Biochemist: What surface does this minibinder cover on the mRNA interferase ChpB from Pediococcus?

Structural biologist: Its two helices lie across hydrophobic side chains from the target's strands and C-terminal helix, bordered by polar and charged residues. All structures and binding effects here are computed, not measured.

Biochemist: The target sequence is: MKKLTNGNKLYEQGDLVWINFSPTEGHEQRGRRPALVFSIADTQKIDGVMLVLPITSTKNYRSLSIKINTPDVYGKVLVDQVKTIDPSSEERDVEYIGTCPNDVFDAVDDLFDQLIHK

The starting binder is: MKDLIKVILFIKDIFIIIHERLKENYEKYKKKGGGKGEASKKYEELLKSFEKNMKENFKEFDKILERKRKKQ

Folding the sequences together gives this model.
């Protein structure tokens, strides 16, 4: 995460953040949850959006997930549950936590790549 | 605004690609005689969960585009 000269925040690929997610009828992703910023920062500079992967601690269905266990964040990164976020939205209330470990990010990236390539 | 629209269309294409991949994999699984039991039900739940998430993202695209239009 970088702070811009205008006071806005620029989130970087691999950042761990808190986000207010919209209510869903599936319960494991609603409310204020940690997430992994998956898109590079340039998408925020140009168009004001980022892609995040929510992190859940529930024991519900866990296919297409990568375990994460840091001092700040514990759970599973849900690689198939990509969310598009406007980080300037007051509703989302994005807050920086820390940085995803490289080995976890690489595993997430590898799994995501498997979803979009044959 | 033009750049934002291009990014949103690219993201939409990613969702469509993943959705098609998941459907293809389920059909291959069923052809191997795996279309019954708990494993088949788990795969159907995965597909349904992804479809729900995809539809939610498409609604979010509309909200983001409308918000940016008002700023112009």

Each variant is built on the best design so far, the reference, and compared with it. Do I14V, L46M and E60R together improve affinity?

Structural biologist: No, predicted affinity drops sharply. In the reference, first-helix I14 grazes target F112 and I116. On the second helix, L46 packs against target L64 and E60 forms a salt bridge with target R92. Arginine at 60 could repel R92, but the variant has no reliable pose, and no edit is isolated.

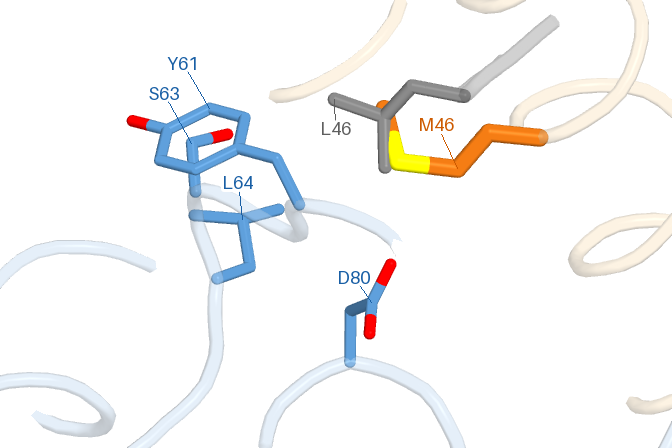
Binder edit L46M near target L64 and D80, with the old side chain gray, the new one orange and target residues blue. In every panel, a dashed line is a polar contact in that particular model; the text goes by what most predictions agree on, which may be fewer bonds.

Biochemist: Would I11V, R21E and N57S count as affinity maturation?

Structural biologist: No, they severely erode predicted affinity, leaving no dependable pose. I11 rests on target L51, R21 hydrogen-bonds to the backbone of target Q114 and H117, and N57 to that of V82 and T84. Shorter side chains may not reach, and glutamate cannot replace arginine as a donor, but their effects are inseparable here.

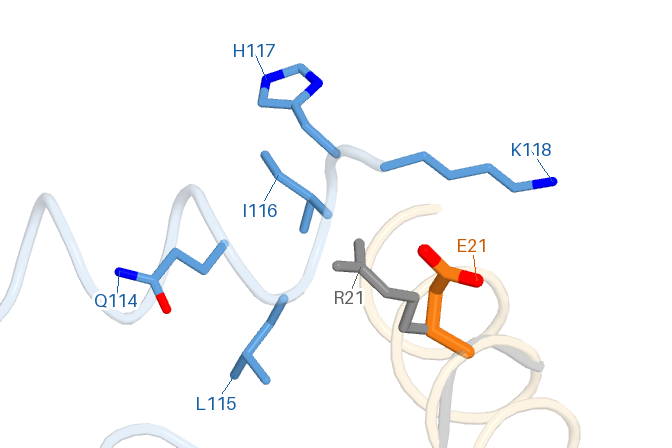
R21E near target Q114 and H117, with the variant laid onto the earlier design's pose.

Biochemist: How would L4F, I14T and K52F change the interaction?

Structural biologist: They would greatly weaken it in the model. L4 lies against target D47 and K52 against target E25. Aromatic rings may suit those acidic neighbors poorly, while threonine brings polarity near target F112. Without a trustworthy pose, that remains conjecture.

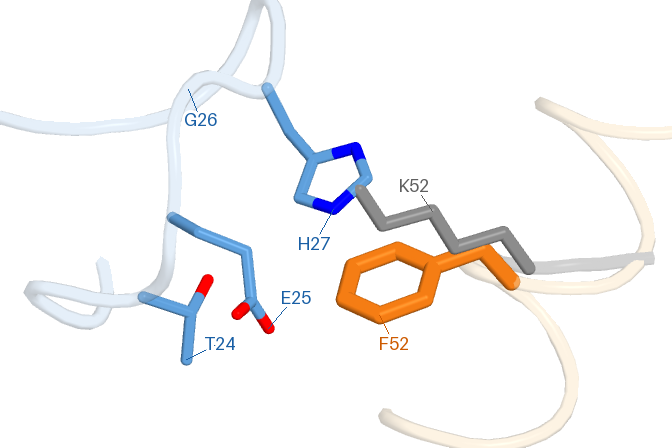
K52F beside target T24, E25 and G26.

Biochemist: Does I18M make the binder stick better?

Structural biologist: Yes, predicted binding improves. On the first helix, I18 touches target L115 and I116. Methionine keeps both and reaches F112, although binder K52 loses contact with target E25. The longer, flexible chain probably fits this hydrophobic patch better. I18M joins the reference.

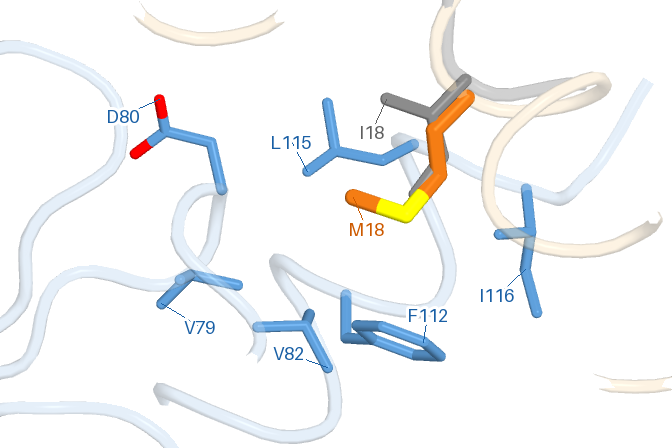
I18M among target F112, L115 and I116.

Biochemist: Your verdict on I11V, N53W and K68E: tighter, looser or the same?

Structural biologist: Much looser, by prediction, with no clear pose. N53 sits against target Q81 and K83, hydrogen-bonding to K83 and the V82 backbone, and tryptophan may be too bulky there. K68E puts an acid where lysine pairs with target D86, and I11V trims the side chain on L51. Any could contribute.

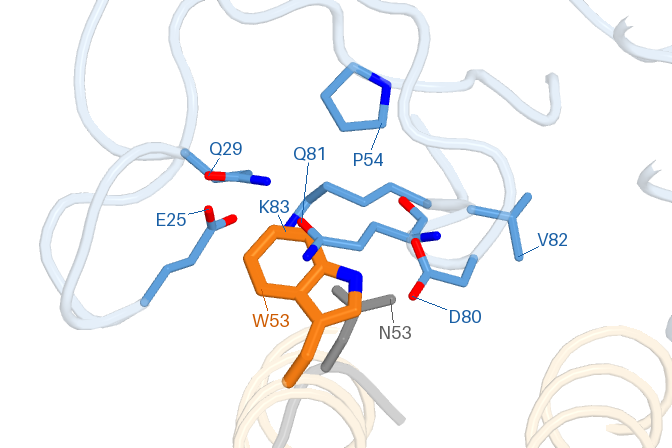
N53W near target Q81, V82 and K83.

Biochemist: Does N53P weaken or strengthen binding?

Structural biologist: It weakens predicted binding drastically, and no convincing pose emerges. Proline cannot reproduce asparagine's hydrogen bonds to target V82 and K83, and may also kink the second helix.

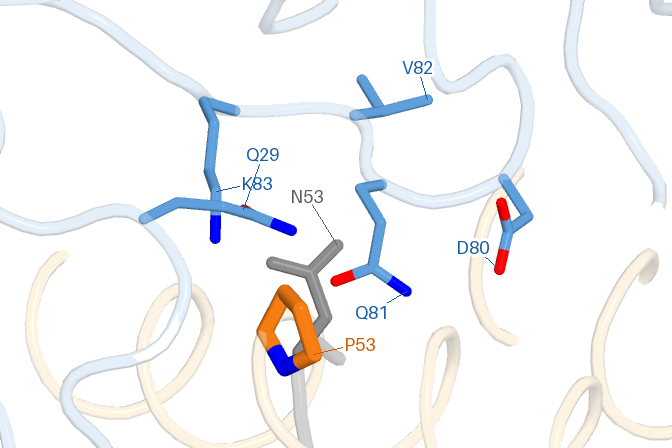
N53P near target Q81, V82 and K83, with the variant laid onto the earlier design's pose.

Biochemist: Does D3H improve affinity?

Structural biologist: Yes, computed affinity improves. Near the binder's N-terminus, D3 has no persistent contact in the current reference. Histidine packs against target I46 and D47 and hydrogen-bonds to D47. Replacing an acid with a donor beside that carboxylate plausibly explains the gain. D3H is carried forward.

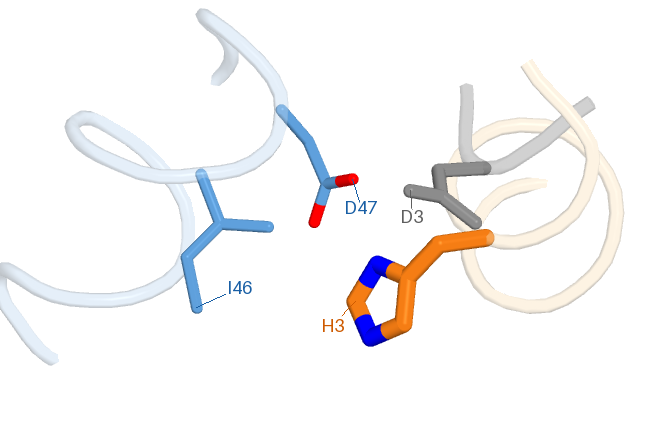
D3H beside target I46 and D47.

Biochemist: Would R21F be an affinity-maturing edit?

Structural biologist: No, it erodes predicted affinity. This first-helix arginine donates hydrogen bonds to the backbone of target Q114 and H117. Phenylalanine instead leans on L115, which apparently does not repay the loss.

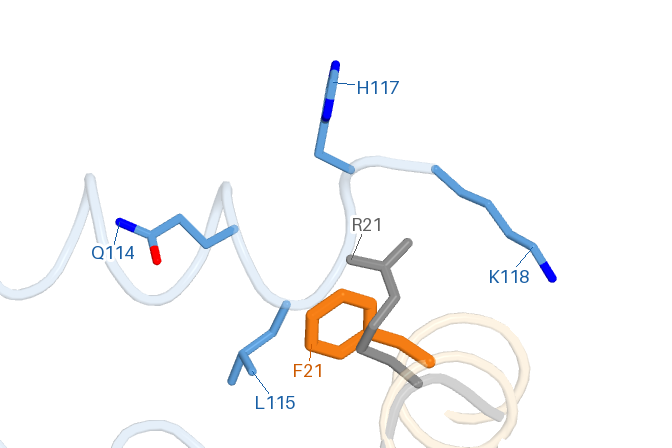
R21F near target Q114, L115 and H117.

Biochemist: How would V7T, R21F and K68R together change the interaction?

Structural biologist: They would strengthen it, according to the model. Threonine keeps V7's packing on target D47 and adds a hydrogen bond. K68 has no stable partner in this reference, whereas arginine forms a salt bridge with target D86 and hydrogen-bonds to the D47 and G48 backbone. F21 again trades hydrogen bonds for L115 packing. Since R21F alone is unfavorable, the gain probably comes from one or both of its companions. All three enter the reference.

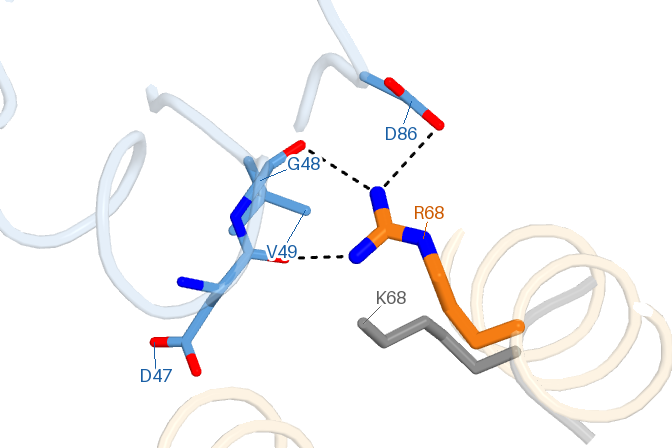
K68R near target D47, G48 and D86.

Biochemist: Does F50A make the binder stick better?

Structural biologist: No, modelled binding becomes far worse. The second-helix ring packs against target D80, while alanine only brushes Q81. Binder H3 and N53 also lose packing on target D47 and K83, respectively, despite a new salt bridge from binder K63 to target E25. The ring may help seat the whole binder.

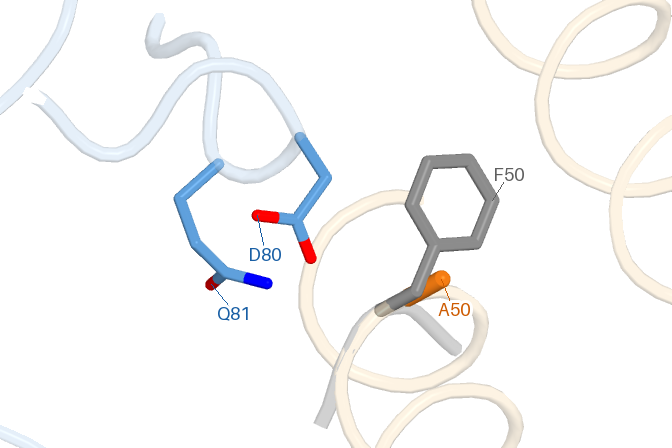
F50A beside target D80 and Q81.

Biochemist: And I14M: tighter, looser or the same?

Structural biologist: About the same, as predicted. Isoleucine only skims target F112 and I116, while methionine packs against V82 and F112. The added contact brings no evident benefit, so I14 stays.

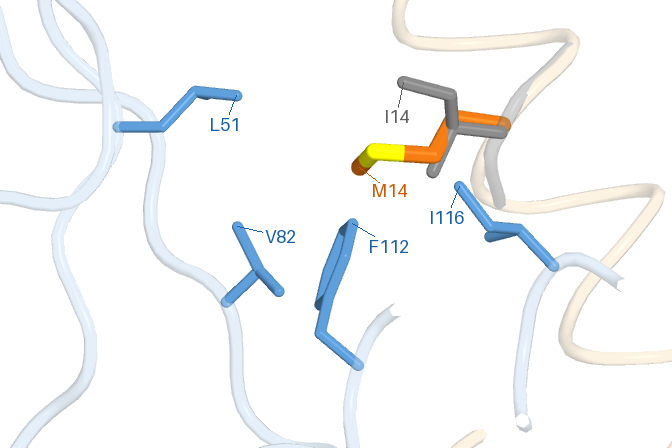
I14M among target V82, F112 and I116.

Biochemist: Does N53S weaken or strengthen binding?

Structural biologist: It greatly weakens predicted binding. Serine hydrogen-bonds to target Q81 and K83, but loses asparagine's packing and its bond to the V82 backbone. Polarity alone seems insufficient, and the amide's reach and shape probably matter.

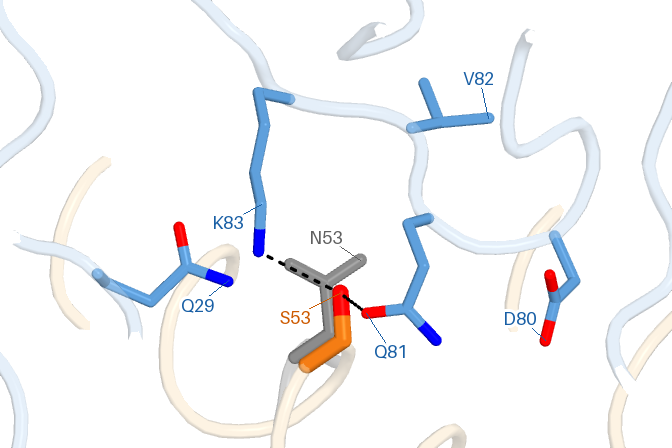
N53S near target Q81, V82 and K83.

Biochemist: Does K36N improve affinity?

Structural biologist: No, predicted affinity is essentially steady. In the loop joining the binder's helices, neither side chain makes lasting contact with the target. The reference is unchanged.

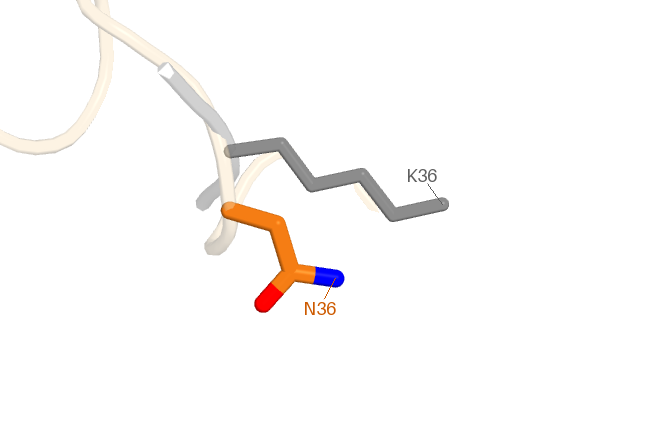
K36N, with no target residue close enough to be drawn.

Biochemist: Would I14M, Y43W and E45A mature affinity?

Structural biologist: No, computed affinity falls. M14 packs on target F112, while second-helix positions 43 and 45 have no consistent target contact before or after. I14M alone is neutral, which points to the other edits or the combination, but the contacts do not explain the loss.

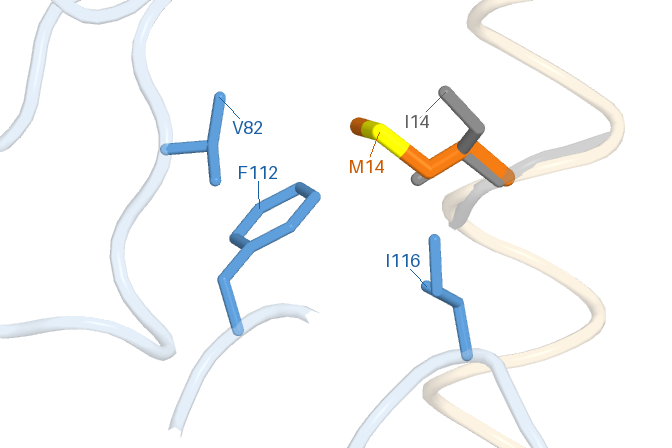
I14M near target V82, F112 and I116.

Biochemist: How would F50H change the interaction?

Structural biologist: It would weaken it substantially in the prediction. Histidine only grazes target D80 and Q81, losing phenylalanine's packing on D80. Taken with alanine, this suggests a need for a large nonpolar ring, despite the acidic neighbor.

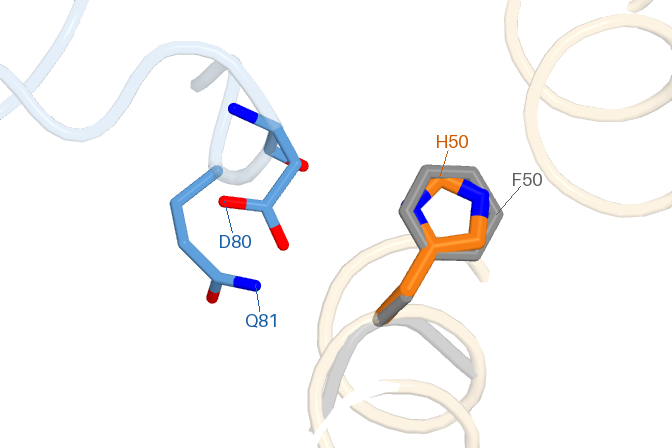
F50H beside target D80 and Q81.

Biochemist: Do I11V, K52E and E60D make the binder stick better?

Structural biologist: No, predicted binding is much worse. V11 still touches target L51, and position 52 still skims G26, now with H27. D60 keeps the salt bridge to target R92 and adds one to K83, but lies near the like-charged E25. Binder N53 and E56 lose their contacts with K83, while new ones form nearby, including binder S49 with target E28 and N53 with Q29. A disturbed polar network may be responsible, though no edit can be singled out.

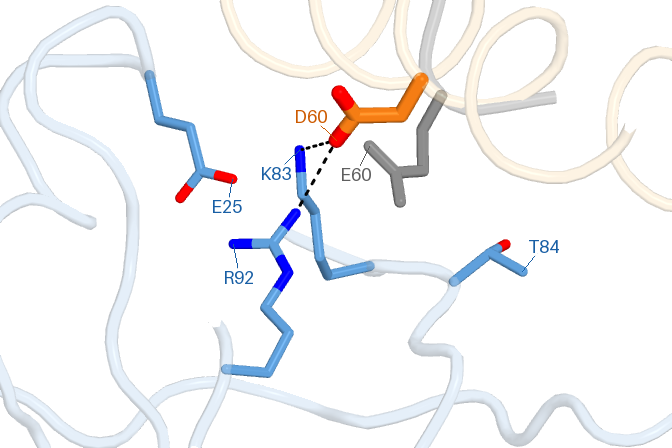
E60D among target E25, K83 and R92.

Biochemist: Your verdict on I64E: tighter, looser or the same?

Structural biologist: Far looser in the model, with no credible pose. Late in the second helix, I64 packs against target V49. Glutamate probably sacrifices that hydrophobic contact while bringing negative charge near target D86.

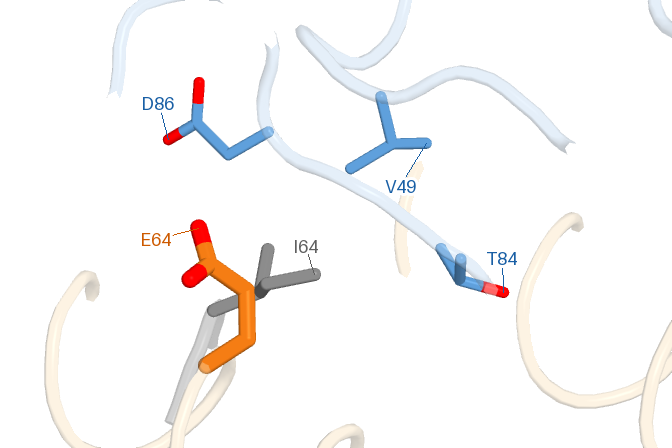
I64E near target V49, T84 and D86.

Biochemist: Which design is best overall?

Structural biologist: The one carrying D3H, V7T, I18M, R21F and K68R, predicted to bind far better than the start.

Its sequence is: MKHLIKTILFIKDIFIIMHEFLKENYEKYKKKGGGKGEASKKYEELLKSFEKNMKENFKEFDKILERRRKKQ

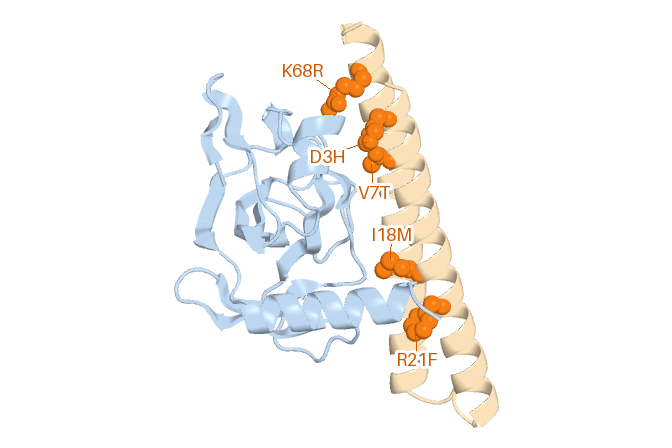
The final complex, with the target pale blue, the binder pale orange and side chains that differ from the start as orange spheres.

Biochemist: What does this target want from a binder?

Structural biologist: The predictions favor hydrogen-bond donors around target D47: histidine at binder position 3 and possibly threonine at 7 and arginine at 68, although those two appear only together. They favor methionine at 18 against the target's C-terminal helix, phenylalanine at 50 against D80, and hydrophobic isoleucine at 64 against V49. Asparagine at 53 suits target V82 and K83 better than the replacements tried.

The best design also retains I11 on target L51, N57 along the target backbone and E60 paired with R92, though none is tested alone. F21 is present but unfavorable by itself, so a donor may suit that site better. The predictions argue against shrinking 50 or 53, putting proline at 53, or placing an acid at 3 or 64, beside the target's own aspartates.